Engineer: The target is a bacterial globin-sensor domain-containing protein.

Target sequence: MNIQLFNFLEDYNAQIVNLLLGKIPRTISAYGRMPRTELKQMIEHLLDGYIDLLVTGQTDALDKVFRYMSRVHAAKKFQISDVLMAILLFPQVIRRLLAEEYADIKGDDAVRKFNQALEQTETTAHRAACTFVDIFQEHINKRIQEHNDYLDQAQQKFGIDLSRFIVFKA

Starting binder: PSPEEQAKIDELIKQVGMILDYARKKGMVTEEEGEEIIDYLEEEELLSAVQLLKASIRRAGITARSLIALRMLAQIEARI

Co-folded model of the target and the binder:
């Protein structure tokens, strides 16, 4: 558990949010259409869950954010890749701030701590991305099951073979 | 305690001290509470230090930030 990195991320929390609020819509055009206050709230919740995962290894906060995002983003024509790219910008933004913090510090121990912090920020982003993919897949699987149940009910009720209208194929 | 056990105790004291520093900076701990927690850490009374620090953070109010601190303390407590 890297409490020093936690303290750094908490000291720079507002700056990280502001950098992401600028960078996300410039990098990912779909977020350019999101209201700034909505995007800021999303970033704040994502960052809280990201920090929790980084220091405690728990995904509970991220699970809540990702379940909400799966519903809202699907309705607003976001791609899975849009969310993944947003998550992967977190270590890029944090790396800039870490590099500035360590710019004037010399010695093998400082380099080792810097590289360890970078690895942890990137590993956390990869775990968050995998968590999102799993949650989004669960959401899609529920939608496919509901669609198939609807078609089965329609076939039983009306005697119509609707299997040709199942759009999802293995 | 064995050298491995003492190294574990020393690491846990360091971790609790860093969380205490965070909590004091955020105003989650009174000066009196902070001094008492430090006394527990100096005496290697880890469980008492963690329990008082958790109580102080809860008394100051639950936020997204204080909840992360409480989760970190729960993980430290499980290792005691």
């Amino acid at each position: 558990m890297n409490i020093q990195l936690f303290n750094f991320l908490e000291d720079y929390n507002a700056q990280i949010v502001n950098l992401l609020l600028g960078k996300i819509p410039r990098t990912i055009s779909a977020y350019g259409r999101m209201p700034r206050t909505e995007l800021k709230q999303m970033i704040e919740h994502l960052l809280d869950g990201y920090i929790d995962l980084l220091v405690t290894g728990q995904t509970d906060a991220l699970d809540k954010v990702f379940r909400y995002m799966s519903r809202v983003h699907a309705a607003k024509k976001f791609q899975i890749s849009d969310v993944l790219m947003a998550i992967l910008l977190f270590p890029q933004v944090i790396r800039r701030l870490l590099a500035e913090e360590y710019a004037d510090i010399k010695g093998d121990d400082a380099v080792r701590k810097f590289n360890q912090a970078l690895e942890q920020t990137e590993t956390t982003a990869h775990r968050a991305a995998c968590t999102f993919v799993d949650i989004f897949q669960e959401h899609i699987n529920k939608r496919i099951q509901e669609h198939n149940d609807y078609l089965d009910q329609a076939q039983q009720k009306f005697g119509i073979d609707l299997s040709r209208f199942i759009v999802f194929k293995a | 305690p064995s050298p491995e056990e003492q190294a574990k105790i020393d690491e846990l004291i360091k971790q609790v001290g860093m969380i205490l520093d965070y909590a004091r900076k955020k105003g989650m701990v009174t000066e009196e509470e902070g001094e008492e927690i430090i006394d527990y850490l100096e005496e290697e009374e880890l469980l008492s230090a963690v329990q008082l620090l958790k109580a102080s953070i809860r008394r100051a109010g639950i936020t997204a930030r204080s909840l992360i601190a409480l989760r970190m303390l729960a993980q430290i407590e499980a290792r005691i």

All structures and binding changes discussed here are a computational model's predictions rather than observations.

How does the candidate with binder swaps K26Y/R65E/Q75N fare?

Analyst: It ranks far worse, and the model cannot place it reliably. In the parent sequence, binder R65 on helix 4 forms a salt bridge with target E10, which K26 on helix 1 only grazes, while Q75 hydrogen-bonds to the target's T56 backbone. Glutamate may repel E10 and asparagine may fall short of T56, but the effects cannot be separated.

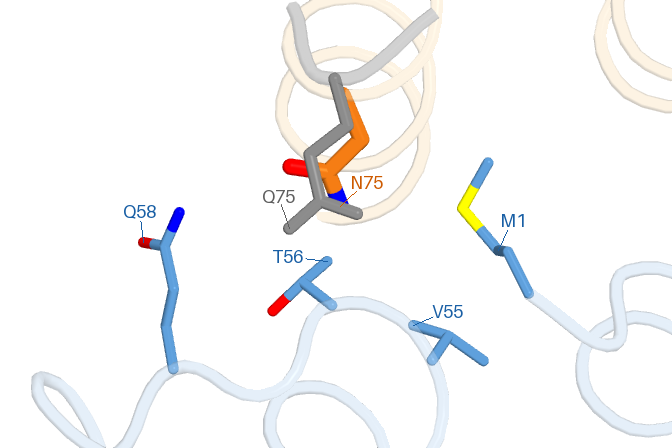
Q75N overlaid on the parent pose near target V55 and T56, with the old side chain gray, the new one orange and target residues blue. Throughout, dashed lines are the polar contacts of just the one model drawn; the description keeps to bonds found in a majority of the models.

Engineer: What about R71Q/I76F?

Analyst: Computed binding goes down sharply, leaving no dependable pose. On helix 4, binder R71 pairs with target D52, and I76 rests against target M1. Glutamine removes the positive charge, and phenylalanine may be too bulky beside M1.

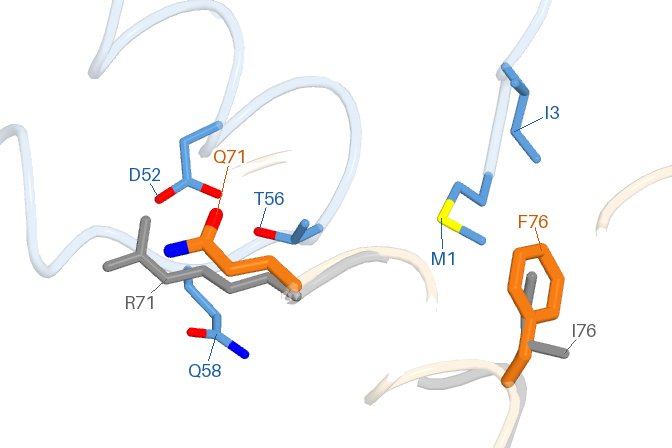
R71Q/I76F overlaid on the parent pose, near target M1 and D52.

Engineer: And K25P/R65L?

Analyst: That pair is computed to be strongly unfavorable, with no settled placement. It removes the charges behind the salt bridges from binder K25 to target D11 and from R65 to target E10. Proline may also distort helix 1, since it lacks a backbone amide hydrogen.

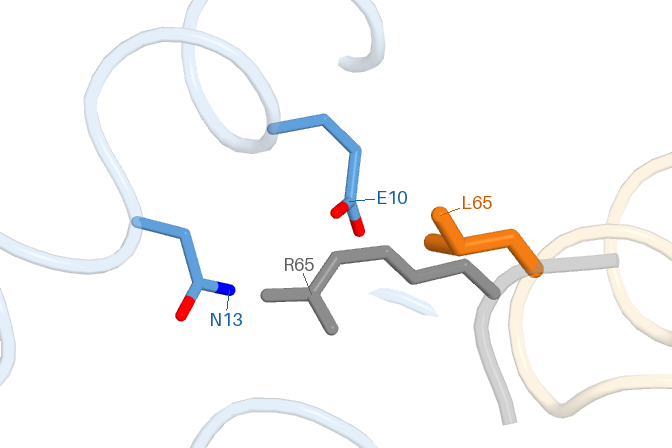
R65L beside target E10 and N13.

Engineer: What happens with Y22F/I68N/Q75H?

Analyst: It is far less likely to bind, by the model, and its position is uncertain. Binder I68 lies against target F6, I51 and D52, a largely hydrophobic patch that probably suits polar asparagine poorly. However, the other swaps also alter side chains touching target F6, E10 and T56.

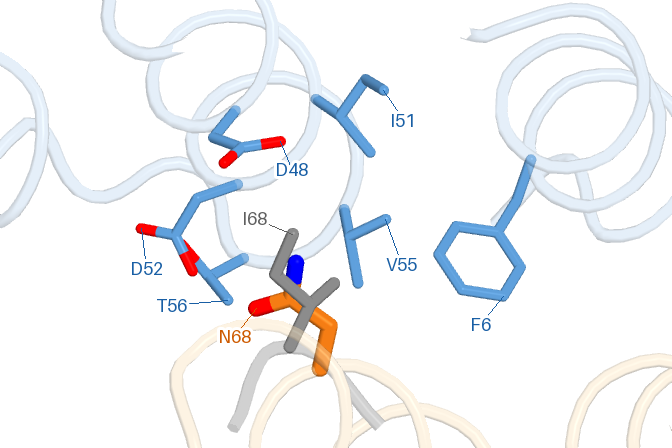
I68N among target F6, I51 and D52.

Engineer: What does R71A do alone?

Analyst: It is expected to reduce affinity greatly, and no reliable complex emerges. Alanine has neither the reach nor the charge to pair with target D52. As a lone swap, it shows that the model depends on this side chain, probably for that salt bridge.

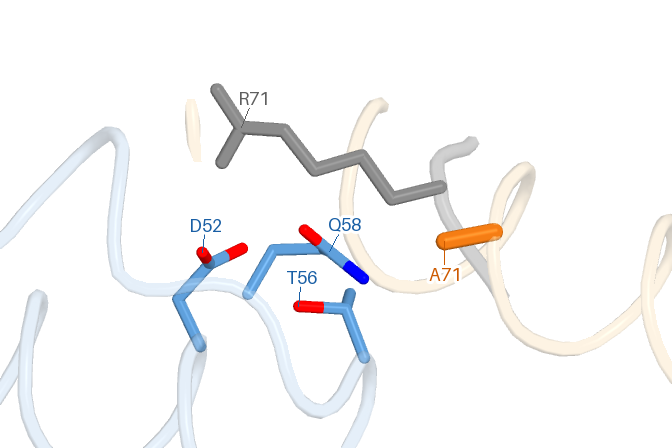
R71A near target D52, T56 and Q58.

Engineer: How about K26M/R65H/I68M?

Analyst: This candidate ranks worse. Binder M68 keeps the isoleucine's neighbors, but H65 offers only a hydrogen bond to target E10, where arginine has a salt bridge and also bonds to target N13. Binder M26 makes no lasting contact. Less positive charge near E10 may contribute, as may methionine's different shape at 68.

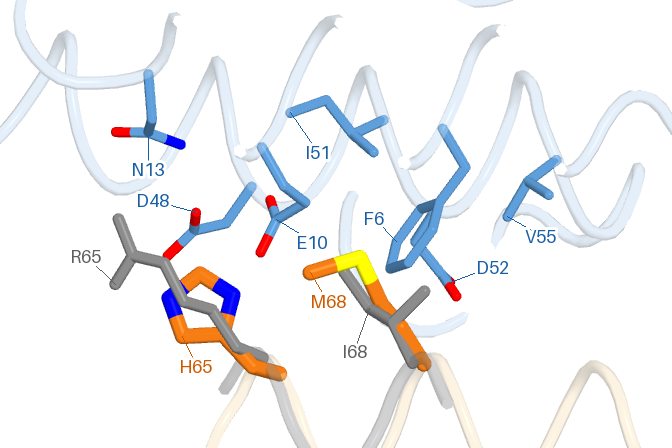
I68M and R65H with target F6, E10, N13 and I51.

Engineer: And Y22Q?

Analyst: Computed binding goes up, so this becomes the parent sequence. The helix 1 tyrosine leans on target F6 and E10, whereas glutamine sits against target N7 and hydrogen-bonds to D11. Binder M18 also gains a backbone hydrogen bond to N7. An amide seems to match this polar stretch better than an aromatic ring.

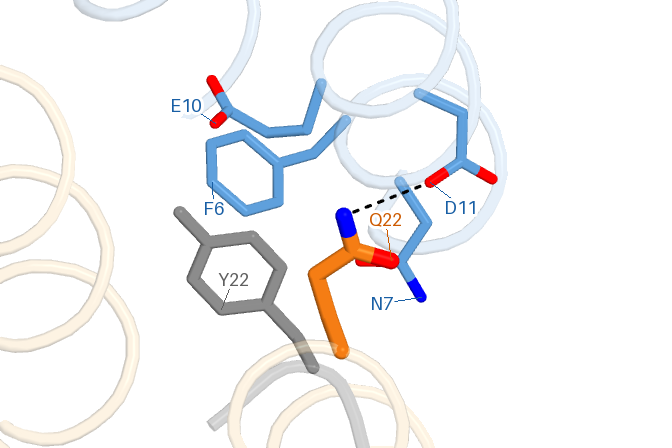
Y22Q with target F6, N7, E10 and D11.

Engineer: What comes of Q15M/M18Q?

Analyst: The pair is computed to be unfavorable. On helix 1, binder M15 keeps target I3 and adds target M1, but binder I76 loses its own contact with M1. Binder Q18 retains target I3 and N7 while letting go of Q4. The new methionine may simply displace an existing contact.

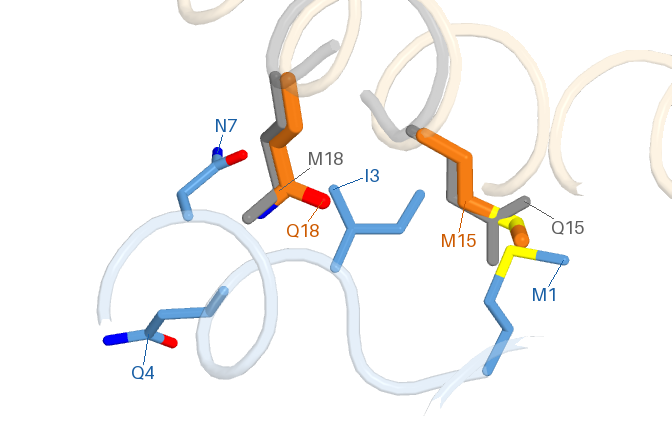
M18Q and Q15M near target M1, I3, Q4 and N7.

Engineer: How does K25H/K26P/M72R compare?

Analyst: It ranks far below the parent sequence, without a trustworthy pose. Binder M72 on helix 4 nestles among target M1, F6 and V55, an awkward place for a charge. Losing the salt bridge to target D11 and putting proline in helix 1 could also hurt.

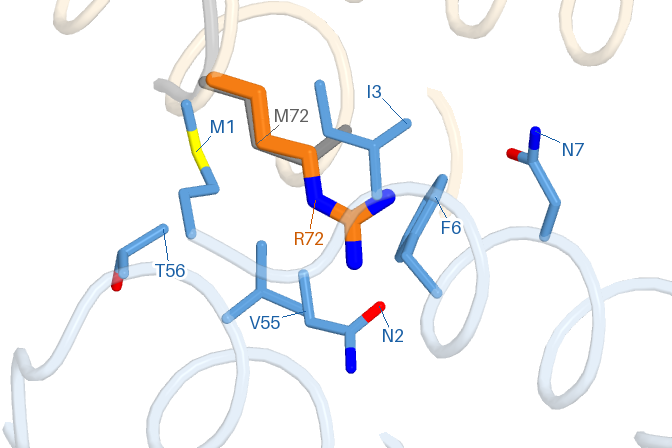
M72R overlaid on the parent pose, near target M1, F6 and V55.

Engineer: What about I19Q/M72E?

Analyst: Expect a large drop in predicted affinity, with the complex left unresolved. Binder I19 touches target I3, so both swaps put polar groups against hydrophobic surface. Burying them would probably cost hydration with little in return.

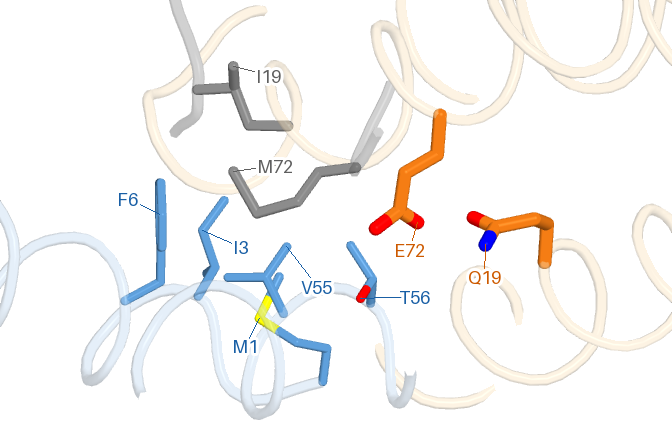
M72E and I19Q with target M1, I3, F6 and V55.

Engineer: And Q22N/K25Y?

Analyst: By the model, it is much less likely to bind, and no clear arrangement appears. Binder Q22 and K25 both engage target D11. Asparagine keeps the amide but is one carbon shorter, while tyrosine cannot form a salt bridge, so both links may be lost.

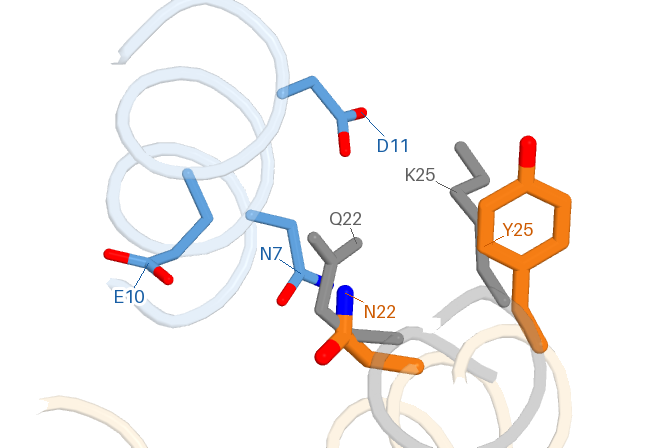
Q22N/K25Y beside target N7, E10 and D11.

Engineer: What if the swaps are M18F/K25Y?

Analyst: Computed binding again goes down steeply, with no firm placement. A rigid ring may fit poorly where binder M18 meets target I3 and Q4. Sharing K25Y with the previous candidate casts suspicion on the lost salt bridge, though neither candidate isolates it.

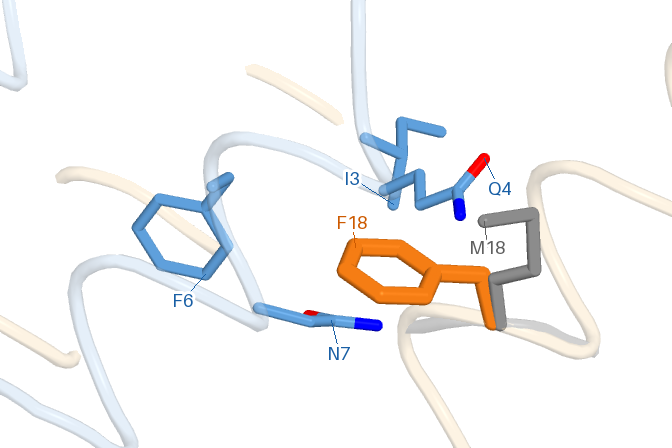
M18F overlaid on the parent pose, near target I3, Q4 and N7.

Engineer: How does R65E/I76K do?

Analyst: It is computed to be highly unfavorable, and its contacts cannot be read with confidence. Glutamate would face the like-charged target E10, and lysine would put a charge where binder I76 covers target M1. Either could be responsible.

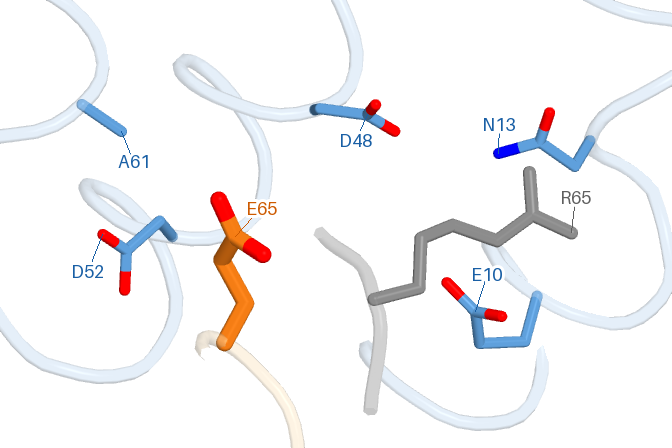
R65E overlaid on the parent pose, near target E10, N13 and D48.

Engineer: What about E36Q/R71K/Q75R?

Analyst: It ranks better, and all three swaps enter the parent sequence. Binder K71 preserves the salt bridge to target D52 and touches T56, though the parent's hydrogen bond to target Q58 goes. Binder R75 lies along target M1 and T56 and hydrogen-bonds to the V55 and T56 backbones, plausibly exploiting free carbonyls at a helix end. Binder I68 also gains target V55. Position 36, on helix 2, has no stable contact before or after. No single swap can take the credit.

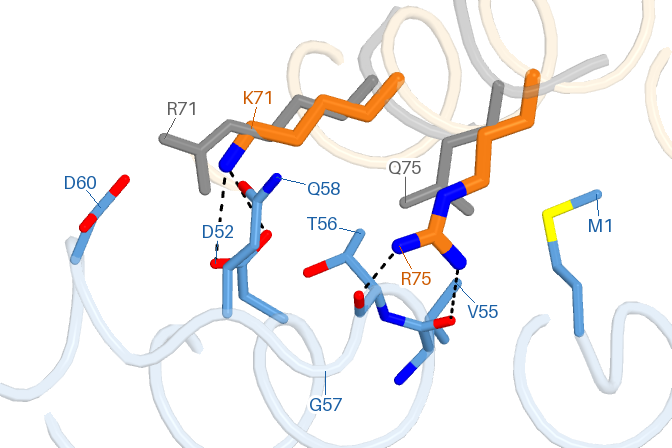
Q75R and R71K with target M1, D52, V55 and T56.

Engineer: And R65P/A69M?

Analyst: These swaps are expected to enhance affinity, and both carry forward. Binder P65 gives up arginine's bonds to target E10 and N13, only brushing F6 and E10. Meanwhile binder M69 on helix 4 reaches target F6, which alanine does not. Binder K26 trades a hydrogen bond to the E10 backbone for a salt bridge with that residue, and binder Q22 and K71 gain hydrogen bonds to target N7 and Q58, respectively. Binder M18 loses target Q4. The added hydrophobic contact and replacement salt bridge may together outweigh the losses.

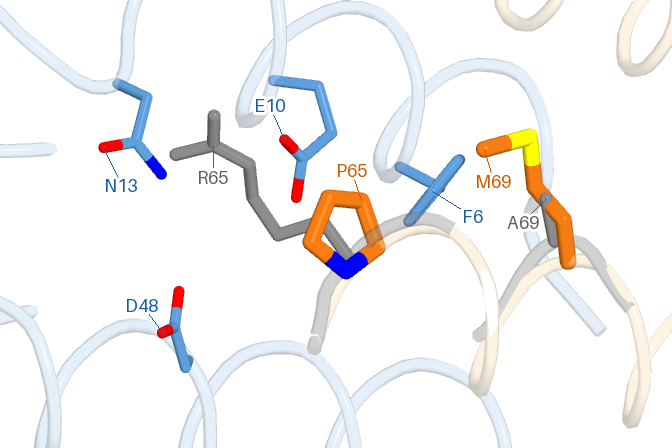
R65P/A69M near target F6, E10 and N13.

Engineer: What does K25H/I68E give?

Analyst: A far worse ranking, with no convincing pose. Glutamate would sit against target F6, I51 and V55 and beside acidic D52, probably suffering both burial and repulsion. Mostly neutral histidine is also a doubtful partner for target D11.

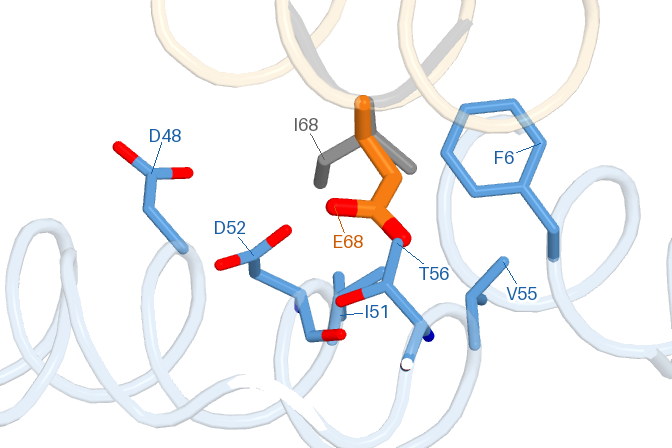
I68E overlaid on the parent pose, among target F6, I51, D52 and V55.

Engineer: How about Q15F/I19Q?

Analyst: The model finds binding much less likely and cannot settle on a complex. Both original side chains touch target I3. Phenylalanine may crowd it, while glutamine at 19 would weaken its hydrophobic cover.

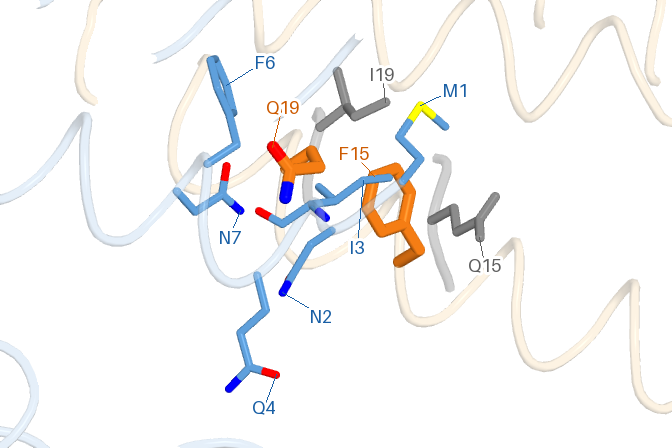
Q15F/I19Q overlaid on the parent pose, around target M1, I3 and F6.

Engineer: Which design is best overall?

Analyst: The one carrying Y22Q/E36Q/R65P/A69M/R71K/Q75R, which ranks far better than the start and has a confidently predicted interface.

Its sequence: PSPEEQAKIDELIKQVGMILDQARKKGMVTEEEGEQIIDYLEEEELLSAVQLLKASIRRAGITAPSLIMLKMLARIEARI

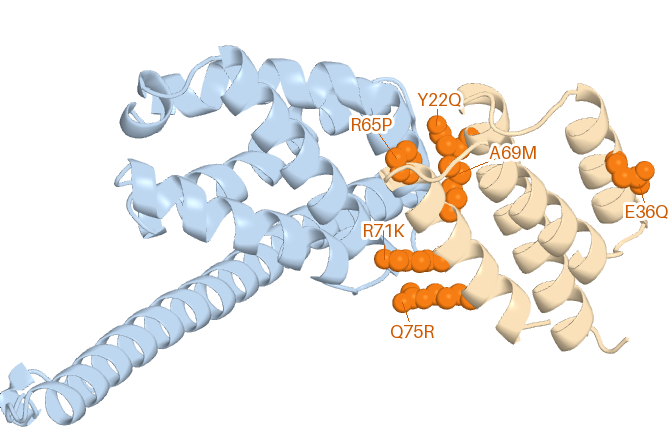
The whole final complex, with the target pale blue, the binder pale orange and side chains that differ from the start as orange spheres.

Engineer: What does this target want from a binder?

Analyst: The predictions favor a hydrophobic center supplied by helices 1 and 4. Binder M18 and I19 cover target I3, while binder I68, M69, M72 and I76 cover the surface formed by target M1, F6, I51 and V55.

Around that center, they favor positive charges and hydrogen-bond donors with enough reach. Binder K25 pairs with target D11, K26 with target E10, and K71 with target D52 and D60. Glutamine at 22 links target N7 and D11, and arginine at 75 reaches the target's T56 backbone. Arginine at 65 is dispensable, at least when proline arrives with M69.

They disfavor removing the positive side chain at 71, the clearest warning because a lone swap supports it. Combined swaps also argue against polar or charged residues at 19, 68, 72 and 76, an acid at 65, and replacing the lysine at 25.